# A minibinder for a JAB domain-containing protein

The target was a JAB domain-containing protein from Peptostreptococcaceae.

Target sequence: MENKVQEKRVNVVSLKVVKESSVLYETRKISNLYDVYRLVKNFLIDSEREKFVVACLDTKNQPVSIEVVSVGTVNSAIVHPREVFKTVVITNASKIICFHNHASGSVAISEEDESMTERLIKSGEVLKIQLVDHIIVGDNDKYFSFKENNKI

Starting binder: DDREFRKQMAEMIEDIAEDMTKEQKKKFLKRLKKFEKEYYEENEEKKVEIAKEFIKIMEKSLQ

Computed backbone of the complex, before any changes:
Amino acid sequence: MENKVQEKRVNVVSLKVVKESSVLYETRKISNLYDVYRLVKNFLIDSEREKFVVACLDTKNQPVSIEVVSVGTVNSAIVHPREVFKTVVITNASKIICFHNHASGSVAISEEDESMTERLIKSGEVLKIQLVDHIIVGDNDKYFSFKENNKI
Amino acid sequence: DDREFRKQMAEMIEDIAEDMTKEQKKKFLKRLKKFEKEYYEENEEKKVEIAKEFIKIMEKSLQ
Repeated sequence: MENKVQEKRVNVVSLKVVKESSVLYETRKISNLYDVYRLVKNFLIDSEREKFVVACLDTKNQPVSIEVVSVGTVNSAIVHPREVFKTVVITNASKIICFHNHASGSVAISEEDESMTERLIKSGEVLKIQLVDHIIVGDNDKYFSFKENNKI
Repeated sequence: DDREFRKQMAEMIEDIAEDMTKEQKKKFLKRLKKFEKEYYEENEEKKVEIAKEFIKIMEKSLQ
């Protein structure tokens, strides 16, 4: 019996910022964290998968872009500062606000959530990109804000 | 502590640069040079050093 060498092609790819869609909003309505949450929550209400979303803000706190950075099927999103800041630095944002959900629908934060948040804060400080808040989105319109709970 | 953080930041910038286009690298480099000047004017010596390190990484990536 002779073994044939099977070959497959692996794609060599790069990440590029591409506009996938847009959301219309009233600019005067973005004055607090809840206003930004309302803008992005529809990207997170499907709780069967964990998603990590970054909203980039300008100096006037208006959203410039919304990016789904990660989609996962486990209790934690695979989120690294590299994946967050890759897009942020090219959009010329000065502030970001991050959102994610847990597959369980719970808003209880984990040590991984806290560690990730701390890394994003420190990395952003050096890049002059402020992490304004990190919001965990849960079932039944529940949320946990790191800022409201004095964790930022 | 500070040394480990700076190493982690440099590795992050190297990773990000690998995925950037030349145009994106040039825009980011310009932004980093602006940050370096601002930090220098603010007497943020540590941040100036980090910004210079990022600038070197990006300049090397553009060669």

All structures and substitution effects were inferred from computational predictions, not measured.

## Around target I90 and V126

The first design, K7R+M20L+I55V, left predicted affinity about level. In a binder loop, M20 had only grazed target V89 and I90, whereas L20 rested against I90. Binder positions 7 and 55 made no lasting contact before or after. The starting binder remained the running best.

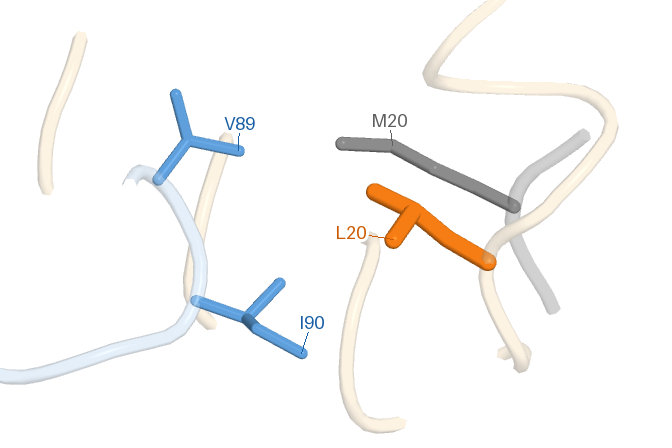
M20L beside target V89 and I90, with the old side chain gray, the new one orange and target residues blue. Here and below, any dashes link polar atoms that lie close in one sampled model; the text follows the consensus of the predictions, so the two can differ.

R31Y+E42Y was predicted to be harmful. On binder helix 2, R31 had hydrogen-bonded to the backbone of target V89 and A93; tyrosine bonded to that of L127 instead. Replacing binder E42 removed a salt bridge to target K128. Either charged side chain may have been missed.

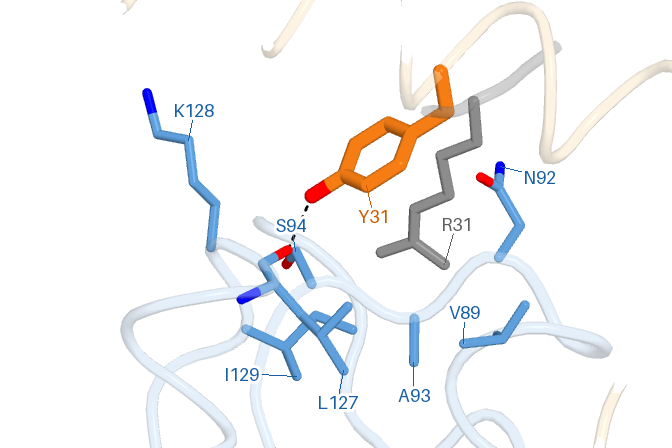
R31Y with target V89, N92, A93 and L127.

Predicted affinity fell with M9T+Q24L. M9, on binder helix 1, had lain against target S123 and V126, but the shorter threonine scarcely reached V126. Binder position 24 touched target I90 either way, making the lost methionine packing the likelier cause.

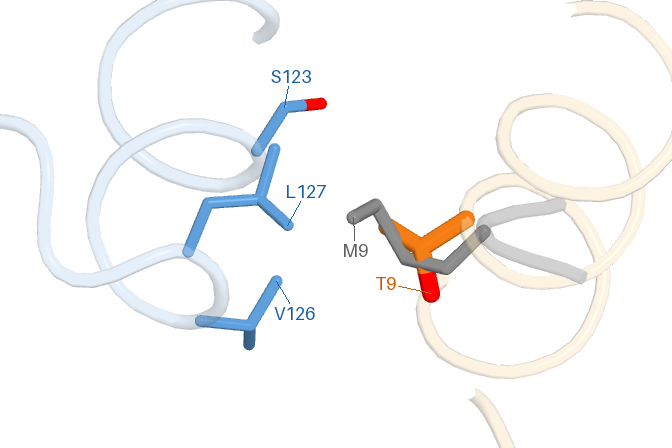
M9T near target S123, V126 and L127.

## Along target L127 and K128

K27R+F35I+K46H was predicted to be helpful and became the running best. Unlike lysine, R27 on binder helix 2 hydrogen-bonded to the backbone of target I90 and leaned on N92. I35 kept phenylalanine's contacts with target L127 and K128, while binder position 46 stayed unengaged. Arginine's multiple donors suit backbone carbonyls, but no substitution could be credited alone.

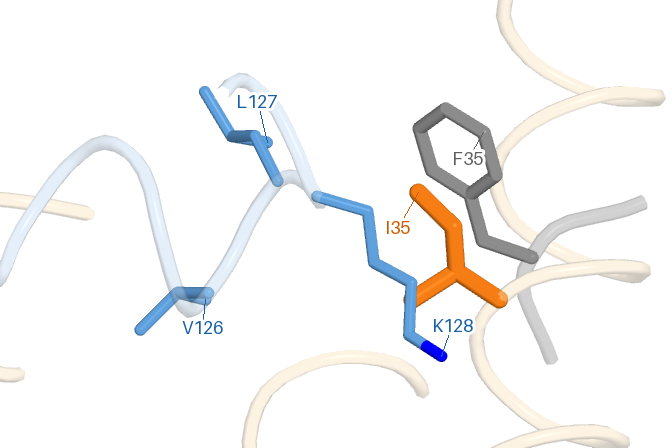
F35I beside target V126, L127 and K128.

With I35L+E42G, predicted affinity fell sharply. Binder I35 had contacted target L127 and K128, and E42 had paired with K128. The variant could not be placed reliably, so its contacts were unknown. Glycine removed a charge and might also have loosened helix 2.

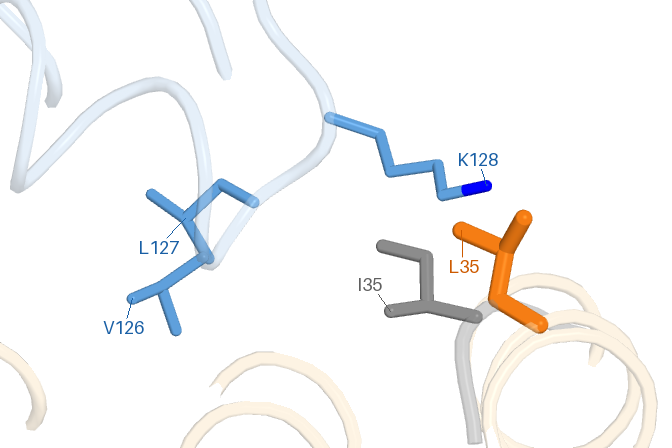
I35L laid onto the earlier design's pose, with target V126, L127 and K128.

I16Y+I35A was predicted to be very harmful. On binder helix 1, Y16 retained contact with target F85, K86 and V89 and added backbone hydrogen bonds to R82 and K86. However, A35 no longer reached target L127, and binder M12 lost target F85. The new bonds apparently could not offset the lost nonpolar packing.

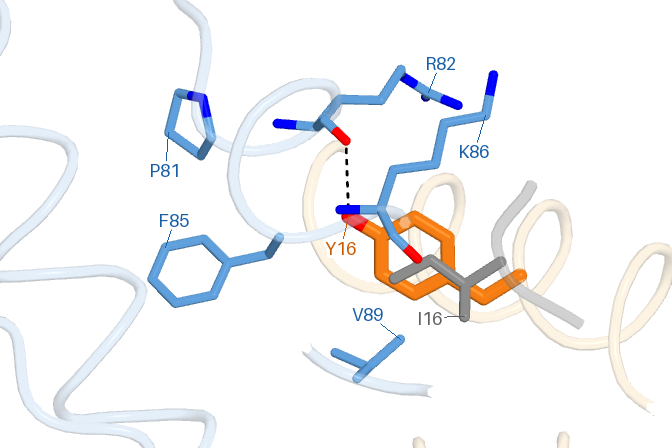
I16Y among target R82, F85, K86 and V89.

## From target R82 to N92

Predicted affinity dropped steeply for M12E+Q24F. Binder M12 had covered target P81, R82 and F85; glutamate kept only R82 of these, adding a salt bridge to target R119. F24 spread over target K86, V89 and I90, while binder D19 lost its pairing with K86. Charge on a nonpolar patch, or crowding by the ring, could have been responsible.

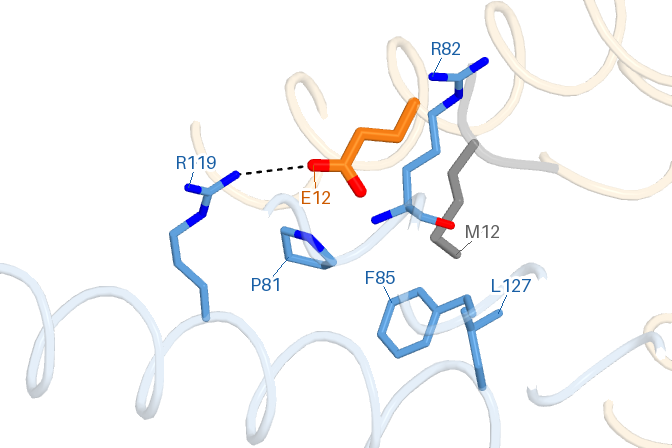
M12E with target P81, R82, F85 and R119.

R27L+Y39M was predicted to be harmless, but was not carried forward. Leucine gave up the hydrogen bond to the backbone of target I90. Methionine, also on binder helix 2, lost the bond to target E125 but lay against V126 and K128. Neither bond seemed essential, although new contacts elsewhere may have compensated.

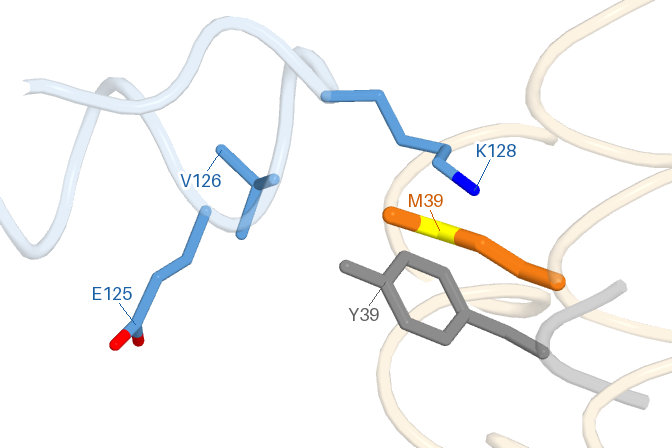
Y39M next to target E125, V126 and K128.

## Target K122 to K128 and binder helix 1

F5L+R27N lowered predicted affinity. The ring of binder F5 had spanned target K122, S123 and V126, whereas leucine reached only K122. N27 lost arginine's contacts with target I90 and N92. Since leucine had been tolerated at 27, the smaller footprint at 5 was the stronger suspect.

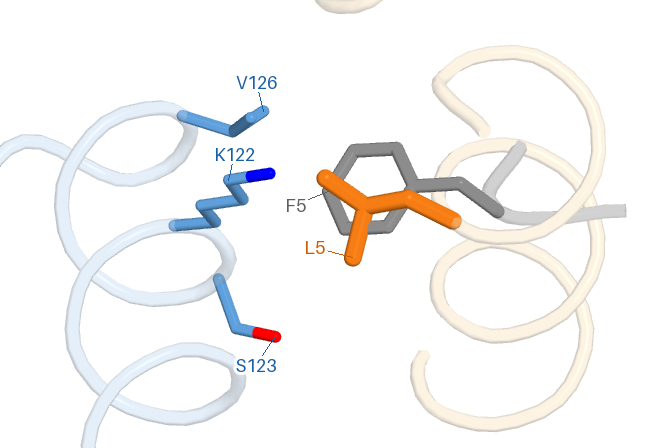
F5L alongside target K122, S123 and V126.

The design D15T+Y39E+I50T was predicted to be harmful. T15 lost a salt bridge to target R82. E39 traded a backbone hydrogen bond with target E125 for a salt bridge to K128, but binder E38 lost its own, suggesting little net gain. On binder helix 3, the smaller, polar T50 hardly met target V126, which isoleucine had covered.

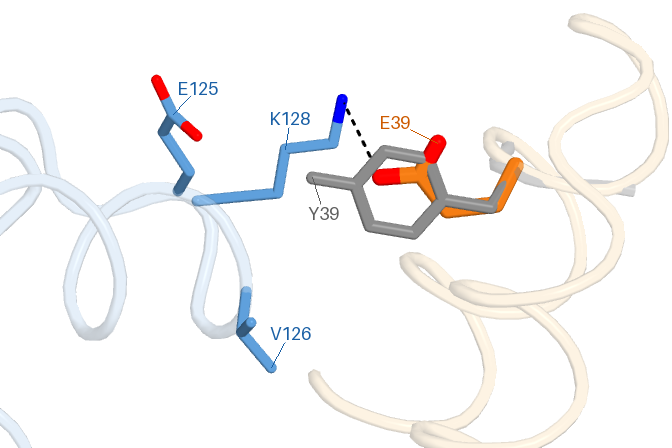
Y39E with target E125, V126 and K128.

F5Y+M9R+I16L brought a large fall in predicted affinity. Binder F5 and M9 had shared target S123 and V126, and I16 had sat against target F85, K86 and V89. No dependable complex emerged to show new contacts. Arginine's charge beside nonpolar V126 was one plausible problem.

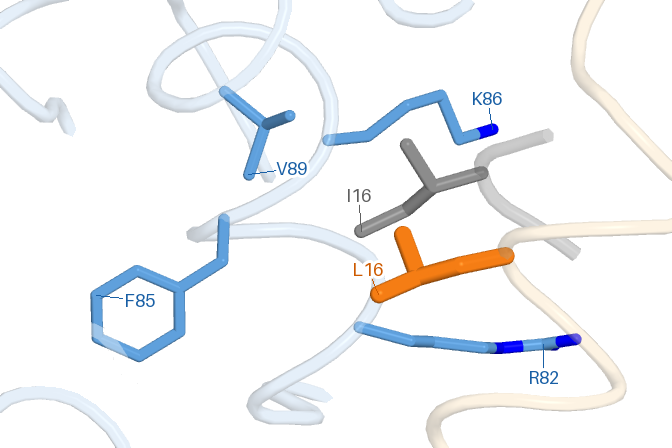
I16L with target R82, F85, K86 and V89.

Predicted affinity hardly moved with D2K+D15G+E18P, and the running best stood. Binder positions 2 and 18 had no stable target partner in either form, while G15 gave up the salt bridge to target R82, which therefore looked dispensable. Glycine and proline usually destabilize helices, and the contacts did not explain their tolerance here.

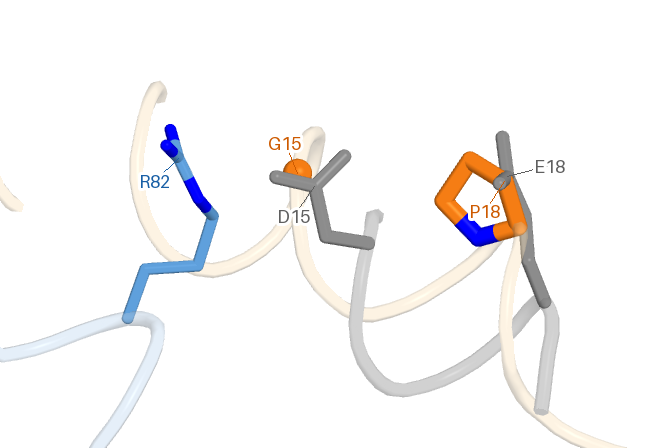
D15G and E18P shown with target R82.

## Target K86 to A93 and binder helices 1 and 2

F5E+R31V+I35Y was predicted to be strongly harmful. E5 formed a salt bridge with target K122 but left S123 and V126. Valine, lacking side-chain donors, lost binder R31's hydrogen bonds to target N92 and A93. Y35 still met target L127 and K128, although binder E42 lost its bridge to K128. Any of these losses could have contributed.

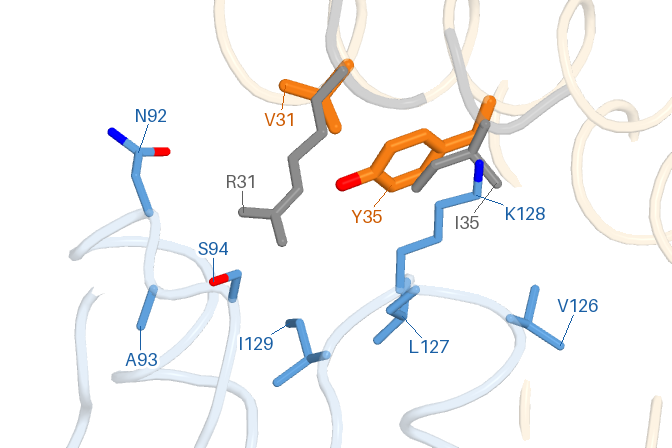
I35Y and R31V with target N92, A93, L127 and K128.

For I16L+R27K+F28L, predicted affinity fell a long way. L16 touched target R82 and K86 but no longer F85 or V89, suggesting that side-chain shape mattered as well as hydrophobicity. K27 merely brushed target I90, without arginine's hydrogen bond, while L28 kept phenylalanine's contact with target V89.

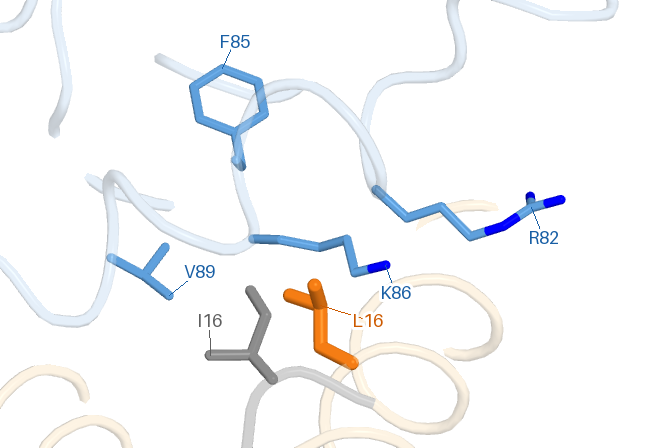
I16L near target R82, F85, K86 and V89.

M20W+F28V+R31N was predicted to do considerable harm. In the binder loop, tryptophan added packing and a backbone hydrogen bond at target K86. V28 still touched target V89, and the shorter N31 bonded to target N92 but no longer A93. Shrinking two helix 2 side chains may have outweighed the added contacts, or tryptophan may have been too bulky.

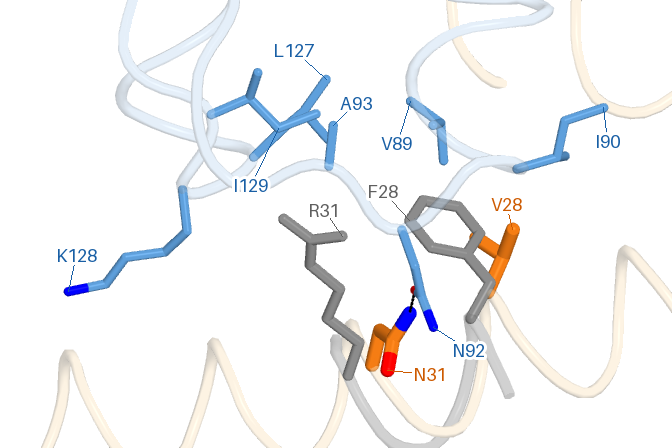
R31N and F28V with target V89, N92, A93 and L127.

Predicted affinity rose with D19E+E53D, which became the running best. On binder helix 1, E19 kept the salt bridge to target K86 and also packed against it, plausibly through its extra methylene. Binder F28 gained contact with target L127. Binder position 53 had no consistent contact either way, though its effect was not isolated.

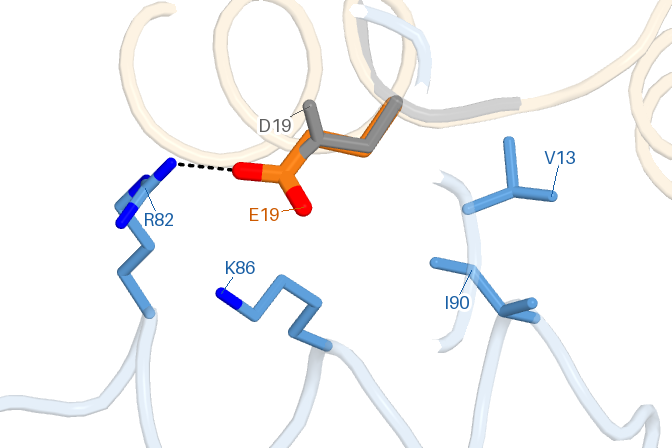
D19E, with the old binder laid onto the new pose, near target R82, K86 and I90.

Q8R+M20L was predicted to be harmless without displacing the running best. Binder position 8 stayed out of the interface, and L20 touched target V89 as well as I90. Elsewhere, binder K47 lost a salt bridge to target E125, so gains and losses may have cancelled.

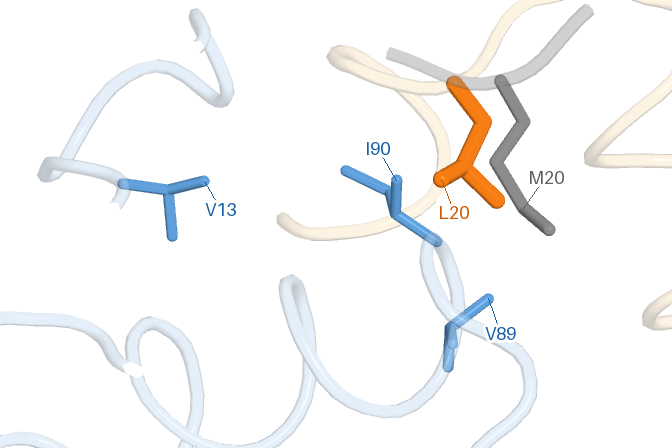
M20L with target V13, V89 and I90.

## The whole interface

The best design overall carried D19E+K27R+F35I+K46H+E53D, and its predicted affinity was far above that of the start.

Final binder: DDREFRKQMAEMIEDIAEEMTKEQKKRFLKRLKKIEKEYYEENEEHKVEIAKDFIKIMEKSLQ

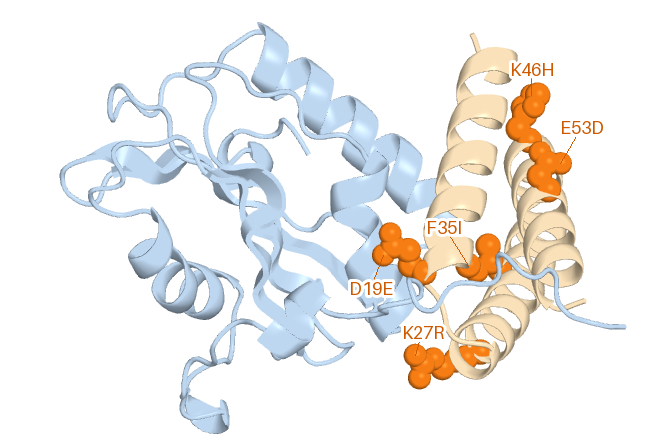
The final complex, with the target pale blue, the binder pale orange and side chains that differ from the start as orange spheres.

The predictions favored a broad nonpolar face: binder F5, M9, I50 and F54 around target V126, M12 on target P81 and F85, I16 and F28 on target V89, and I35 on target L127. At its edges, they favored binder E19 against target K86, acidic E38 and E42 against target K128, and a long hydrogen-bond donor, R31, at target N92 and A93. Binder R27 reached the backbone of target I90, although it, D15, M20 and Y39 were each replaceable in at least one design.

The predictions disfavored designs that shortened the nonpolar side chains or put charge at binder positions 5, 9 or 12. Every design replacing binder I16, F28, R31, I35 or E42 also fared worse, even when it gained hydrogen bonds or salt bridges. Because substitutions always came in groups, these preferences for individual positions remain inferences.